Substitutions in a minibinder against a CRM domain-containing protein

A methionine sits in the middle of the binding site on this CRM domain-containing protein, on a strand that offers both side chains and backbone to a partner. A helix flanks it on one side, and another strand and its adjoining loop on the other. The structures and outcomes described here all come from computational prediction, and none has been measured at the bench.

Target sequence: MEPLKGFQRSYLTKKAHNLSPVIMIGGNGLSDAVVDASDQELENHEMIKVKFVDYKEDRKNIAGELAEKTDAHLVRVIGNIAILYRYQPDHDKRIYHVPKTSHR

Starting minibinder, 79 residues: QNIKMKGKFTKKDFKIIEKLLNEFHEELDEAIREGRPPPFMKIFITAKNGNFIIIDLRKVKTLEELQAIKDEIKRLKNQ

This is the structural model for those sequences.
Amino acid sequence: MEPLKGFQRSYLTKKAHNLSPVIMIGGNGLSDAVVDASDQELENHEMIKVKFVDYKEDRKNIAGELAEKTDAHLVRVIGNIAILYRYQPDHDKRIYHVPKTSHR
Amino acid sequence: QNIKMKGKFTKKDFKIIEKLLNEFHEELDEAIREGRPPPFMKIFITAKNGNFIIIDLRKVKTLEELQAIKDEIKRLKNQ
Repeated sequence: MEPLKGFQRSYLTKKAHNLSPVIMIGGNGLSDAVVDASDQELENHEMIKVKFVDYKEDRKNIAGELAEKTDAHLVRVIGNIAILYRYQPDHDKRIYHVPKTSHR
Repeated sequence: QNIKMKGKFTKKDFKIIEKLLNEFHEELDEAIREGRPPPFMKIFITAKNGNFIIIDLRKVKTLEELQAIKDEIKRLKNQ
């Protein structure tokens, strides 16, 4: 999976602005249930917010692990919210059209 | 039906859930006041041994439905 470029991260961050979190996580670790639910939400929405509350581990590290396990990009971590994005290859289902170039 | 649980959890874990449900309450109340669709959300308490609590709020549309879930969480906490 090719890393997101800076302008692509900016595009996705702007599009995420008004999204509400679809997953809230407390405790620690990553259960298979969290991974499976995140995978389903990414398939349905392509981009999701995950909110951490009273989480006992480093949120940036665990958000990165969740992204890897769901084959998603970690777009950004803002406070206790992680933004994950996964490309939809089926054009008819695609919601976000991430720019391929910043110019031209 | 809205709550799925594997394993045992502490009263502290349920208090985290109550905090998250209160945050959802505020978002649902705001959505209702503004005529927006209800928030679409699942809550997880997860543990390294694979135990979990899942609360599925995706079809919760009213404050009354949410209160029923809060009451069930309180019952589970006091078992």

That methionine is target M24. In the starting model, binder K42, F44 and T46, on the second strand, pair their backbone with target V22, M24, G26 and N28. Binder I16, L20 and E23, on the first helix, lie across target M24, K51, V53 and D54. Each mutant is made from the current lead, initially this design, and its substitutions are kept only if it becomes the new lead.

Here K48D, in a binder loop, is examined. Predicted binding is essentially unaffected by it. The aspartate still touches and hydrogen-bonds to target N28, but gives up the lysine's salt bridge to target E57. Elsewhere, binder K19 meets target V53, and binder R58 loses its salt bridge to target E41. The bridge to E57 appears dispensable.

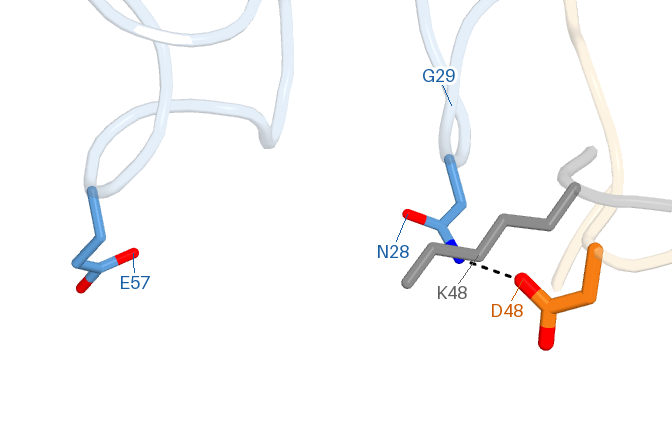
K48D beside target N28, G29 and E57, with the old side chain gray, the new one orange and target residues blue. The close-ups each come from a single predicted structure, whose polar contacts are dashed; some don't hold up in repeat predictions, and the text doesn't count them.

Combining K12E, F44K and K48L in the binder greatly weakens predicted binding. Beforehand, helix residue K12 has no steady target contact, K48 reaches target N28 and E57, and F44 nestles among target I23, A33, V34 and A37. The mutant cannot be placed reliably. A charge in that nonpolar patch is a plausible cause, though this mutant alone cannot separate the substitutions.

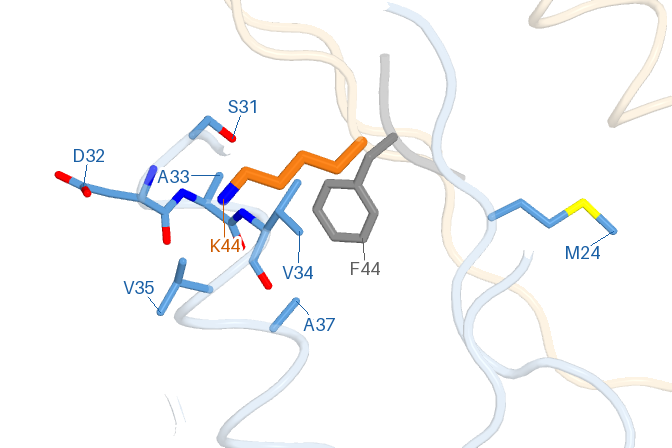
F44K near target M24, A33, V34 and A37, with the triple mutant laid onto the earlier pose.

Introduce F44K alone and what you get is a steep decline in predicted binding. Again no dependable pose emerges, so this substitution is enough to disrupt the modelled interface. Lysine probably pays heavily to shed water between the target's strand and helix, where the nonpolar side chains that surround the phenylalanine cannot compensate its charge.

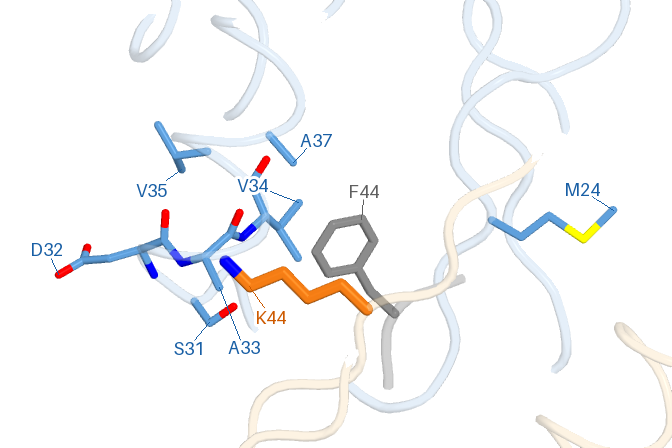
F44K alone, laid onto the earlier pose near target M24, A33, V34 and A37.

According to the prediction, the K19Y, F44Y and T46H mutant binds worse than the current lead. Binder K19 has no stable contact to lose, whereas F44 and T46 both belong to the paired strand. The mutant's placement is uncertain. A buried tyrosine hydroxyl or a bulky histidine could disturb the pairing, but neither is tested alone.

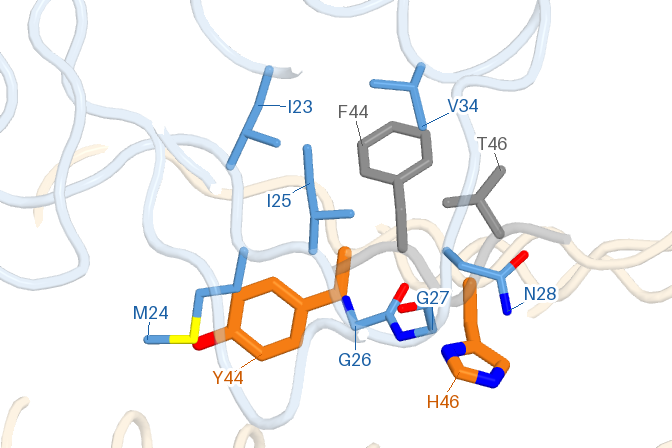
F44Y and T46H overlaid on the earlier pose, along target I23 to N28 and V34.

Versus the current lead, F44N with I45V and K48R is predicted to bind far worse, and no convincing complex forms. Asparagine puts a small polar group where the ring meets the target helix, valine trims the side chain resting on target G26, and arginine preserves the loop's charge. F44N is the likeliest culprit, by analogy with F44K.

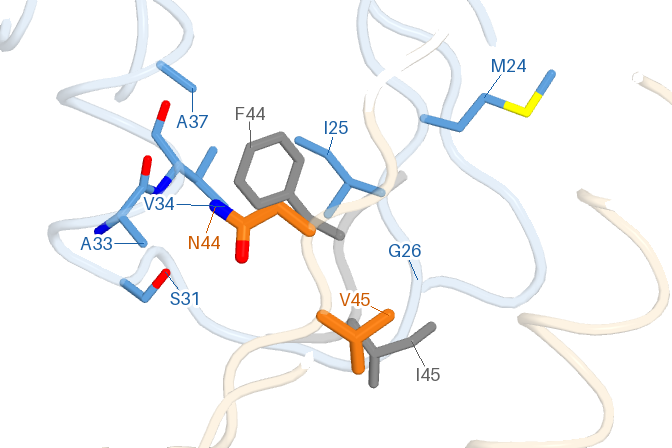
F44N and I45V overlaid on the earlier pose, near target G26, A33, V34 and A37.

As a variant of the current lead, I43N is predicted to be a much weaker binder. The isoleucine, on the binder's paired strand, lies against target M24, and with asparagine the binder has no reliable placement. An amide is presumably a poor partner for the greasy methionine side chain, and may also destabilize the strand.

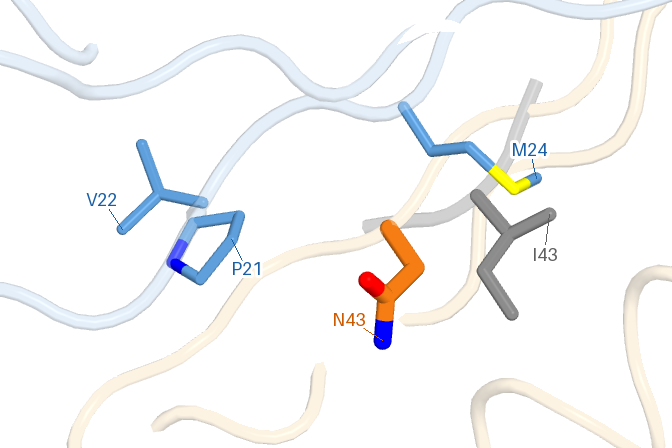
I43N with target P21, V22 and M24.

Here T46D is examined, and predicted binding is diminished by it. The threonine's backbone bonds to target G26 and N28, while the mutant's pose is unresolved. Aspartate has the same backbone groups, so the effect may be indirect: branched threonine favors an extended strand, whereas aspartate suits one poorly and is costly to bury.

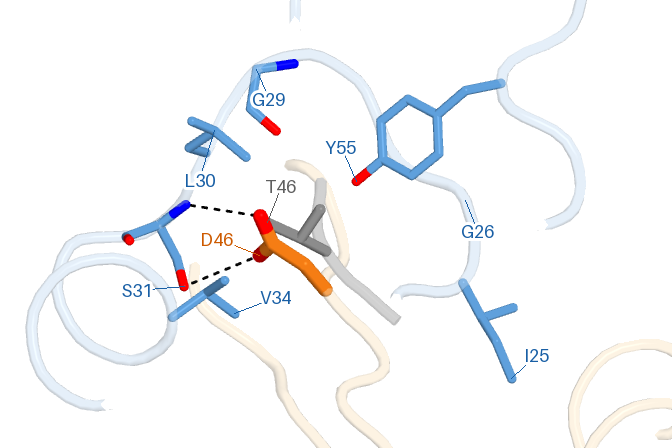
T46D with target I25, G26, S31 and V34.

I16V in the binder's first helix weakens predicted binding. Isoleucine leans on target D54, and with valine the complex becomes uncertain. The two differ by a single methylene group, which suggests that this position needs enough length to reach the target loop.

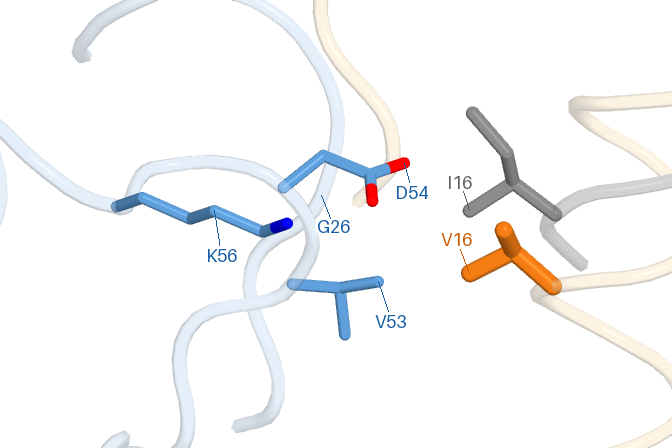
I16V with target G26, V53, D54 and K56.

Introduce L20F and there is no real shift in predicted binding. From the binder helix, phenylalanine keeps the leucine's contacts with target M24 and V53 and extends to target K51. There seems to be room for a ring, but no clear reward for it.

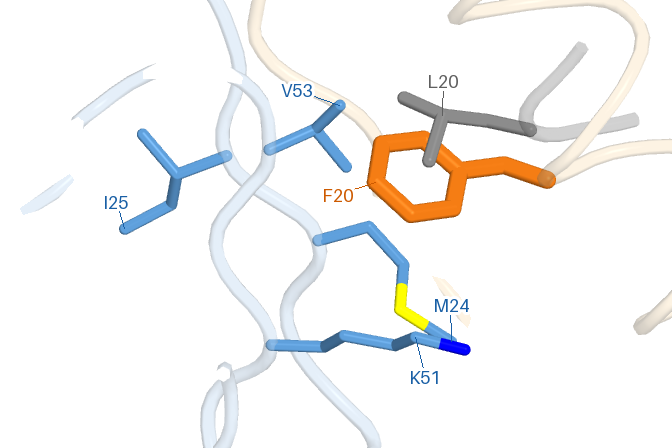
L20F with target M24, I25, K51 and V53.

According to the prediction, the L20M mutant binds far better than the current lead. Methionine retains target M24 and V53 and also reaches I25, while binder K19 settles against target V53 and binder E23 against target M24. A flexible, unbranched chain may fit down against the target strand in a way that leucine and phenylalanine cannot. This mutant becomes the current lead.

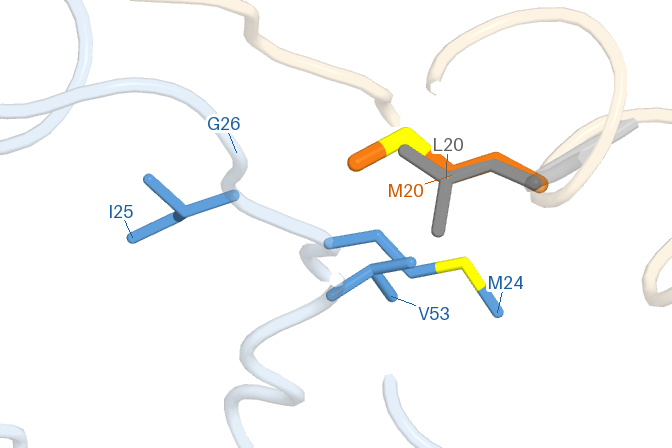
L20M with target M24, I25, G26 and V53.

Versus the current lead, E23Q with M41W and I45T is expected to bind far worse. The substitutions remove the charge that pairs with target K51, enlarge a loop residue lying on target M24, and make the side chain over target G26 more polar. No trustworthy pose results, and any of them could be responsible.

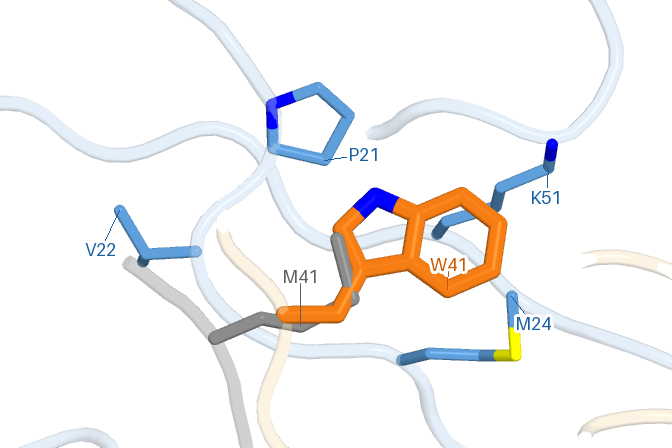
M41W with target P21, V22, M24 and K51.

As a variant of the current lead, E27D is predicted to be about equally effective. The glutamate, on the binder helix, only grazes target S20, and the shorter aspartate makes no lasting contact, so little seems to be at stake. Binder M41 gains contacts with target P21, V22 and I23 without evident benefit.

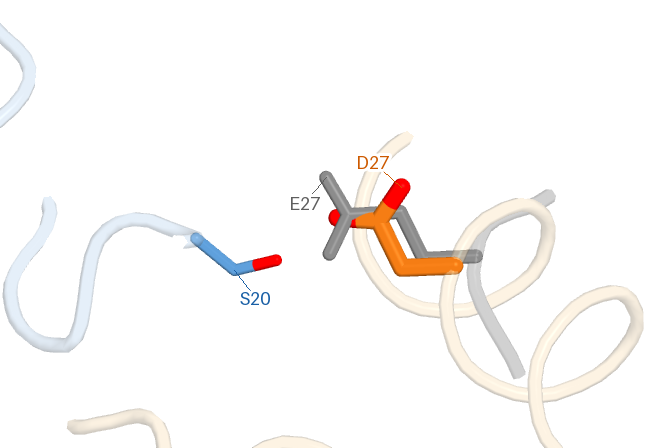
E27D with target S20.

Here I43S is examined, and computed binding is sharply diminished. In this background isoleucine only brushes target M24, as does serine, so the contacts do not explain the loss. Taken with I43N, it suggests that a nonpolar side chain here supports the binder's own structure behind the paired strand.

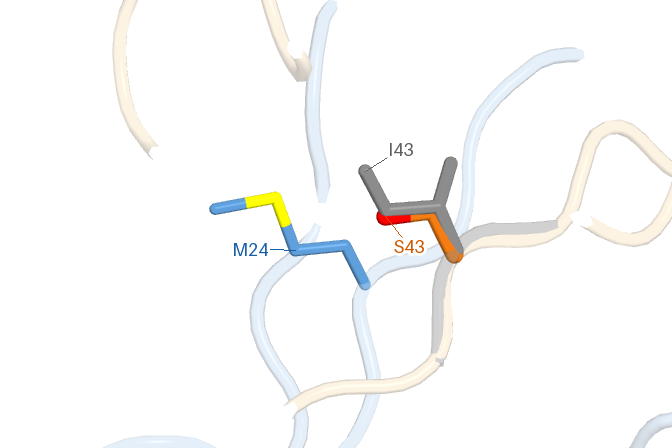
I43S with target M24.

I16L in the binder leaves predicted binding much as it is. Leucine keeps target D54 and adds G26 and V53, while binder E23 slips off target M24. Alongside I16V, this implies that size matters more here than the position of the branch.

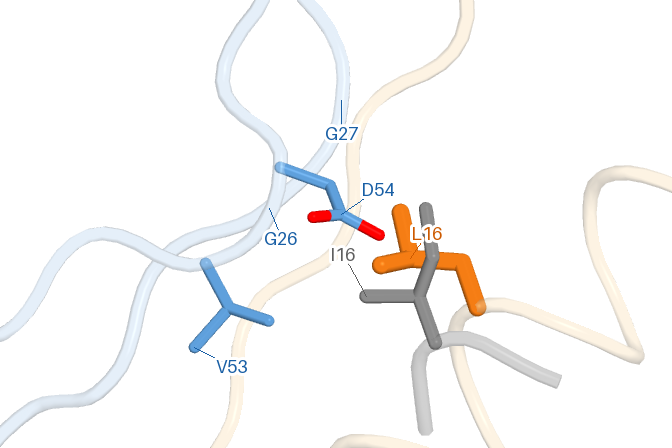
I16L with target G26, G27, V53 and D54.

Introduce F44I and predicted binding hardly shifts. Isoleucine preserves the backbone bonds to target M24 and G26 but, of the ring's packing partners, keeps only V34. Binder K42 gains a hydrogen bond to target Q40, and binder T46 trades its bond to target N28 for bonding to S31, perhaps in compensation. Nonpolar character seems more important at position 44 than aromaticity. The current lead keeps F44.

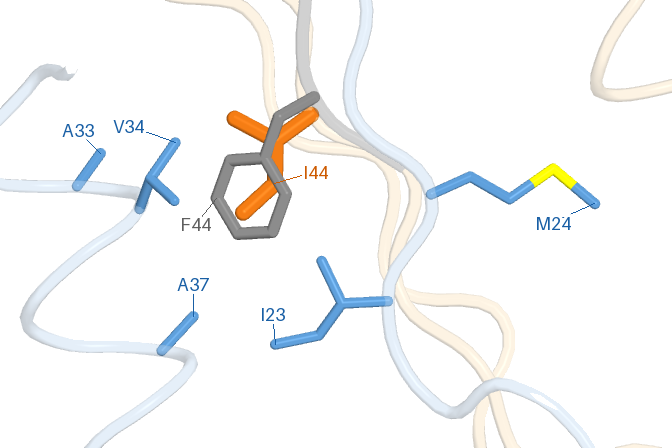
F44I with target I23, M24, A33, V34 and A37.

According to the prediction, the K42R mutant binds better than the current lead. Like lysine, arginine pairs its backbone with target V22 and M24, but it also reaches the target helix, resting on A37, hydrogen-bonding to Q40 and forming a salt bridge with E41. Its longer reach and broad guanidinium group probably let it engage both polar residues at once. K42R joins L20M in the current lead.

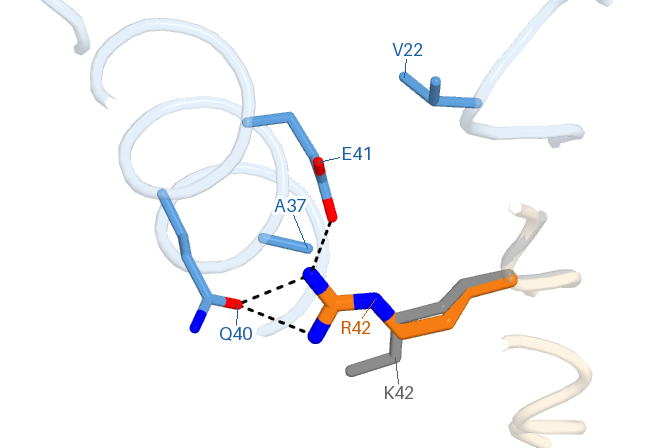
K42R with target V22, A37, Q40 and E41.

Versus the current lead, F40E is predicted to bind better. The phenylalanine, in the loop before the binder's paired strand, only skims target P21, V22, E41 and H45. Glutamate hydrogen-bonds to H45, although it sits near the like charge of E41. The new bond, or the removal of a poorly buried ring, may outweigh that repulsion. F40E is carried forward.

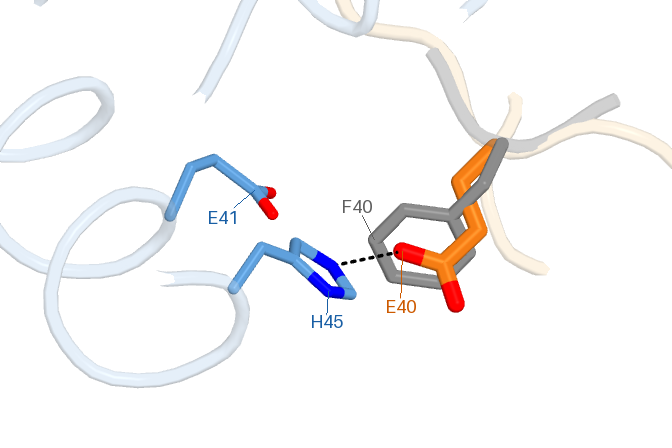
F40E with target E41 and H45.

As a variant of the current lead, R58A is a weaker binder in the prediction. This binder loop arginine now hydrogen-bonds to target Q40, and alanine makes no steady contact. The lost link to the target helix is a likely explanation, and R58 stays.

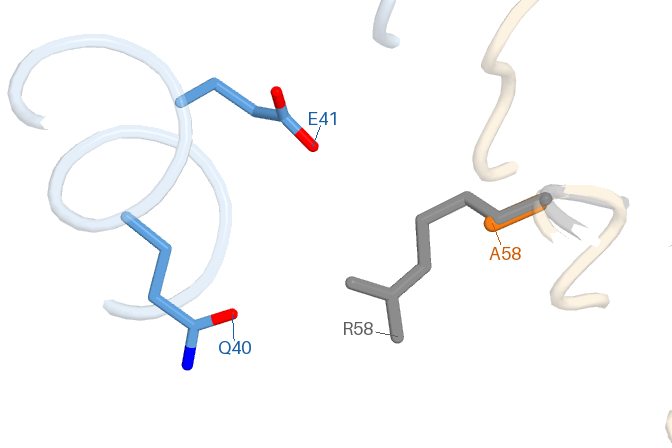
R58A with target Q40 and E41.

Here E27M, I45F and K48Q are examined together, and predicted binding is enhanced. Methionine rests on target P21, where glutamate only grazes S20, and phenylalanine extends coverage of target G26 to G27, plausibly because glycines leave backbone open to a flat ring. Glutamine gives up the salt bridge to target E57 and scarcely meets N28. Elsewhere, binder M20 reaches target G26, binder I43 closes on target M24, and binder T46 adds a hydrogen bond to target N28. Binder E40 loses its bond to target H45, but like-charge pairings also disappear, between it and target E41 and between binder K12 and target K56. No substitution can take sole credit, and all three are kept.

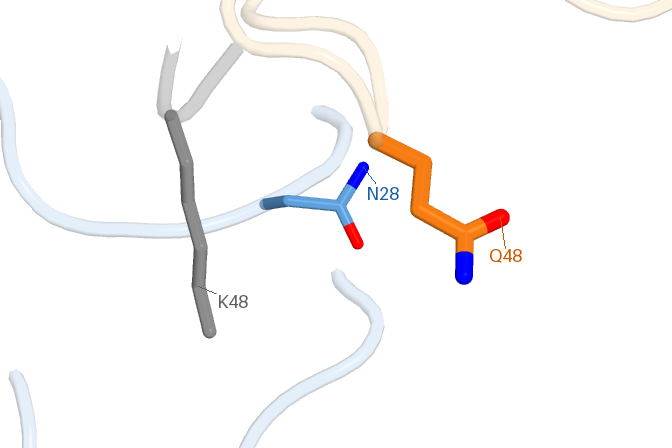
K48Q beside target N28, with the old binder laid onto the new pose.

The best design overall carries L20M, E27M, F40E, K42R, I45F and K48Q. Its interface is modelled with confidence, and it is predicted to bind far better than the start.

Final sequence: QNIKMKGKFTKKDFKIIEKMLNEFHEMLDEAIREGRPPPEMRIFFTAQNGNFIIIDLRKVKTLEELQAIKDEIKRLKNQ

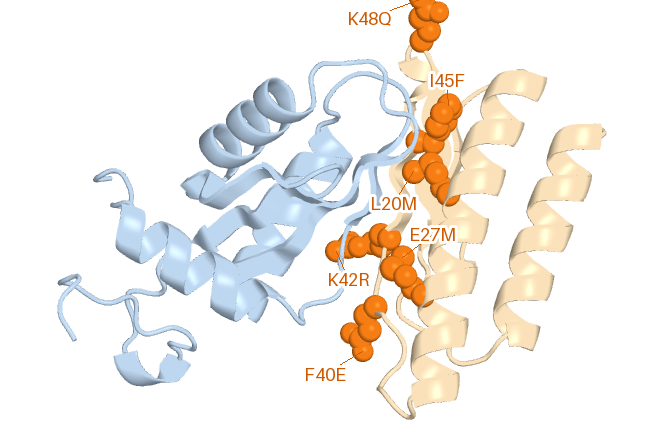
The final complex, with the target pale blue, the binder pale orange and side chains that differ from the start as orange spheres.

The predictions favor a binder whose residues 42, 44 and 46 pair their backbone with the target from V22 to N28. Binder position 44 needs a nonpolar side chain, phenylalanine or isoleucine, facing target V34, and positions 43 and 46 do best with the strand-forming isoleucine and threonine. Arginines at binder 42 and 58 suit the target helix around Q40 and E41. On the binder helix, methionine is preferred at 20, against target M24, I25 and V53, with isoleucine or leucine at 16 and a glutamate at 23 that pairs with target K51. Glutamate is favored over phenylalanine at binder 40, though its hydrogen bond does not persist, and binder M27, F45 and Q48 are supported only as a set. The predictions argue against polar or charged side chains at binder 43 and 44, aspartate at 46, and shortening the side chains at 16 or 58.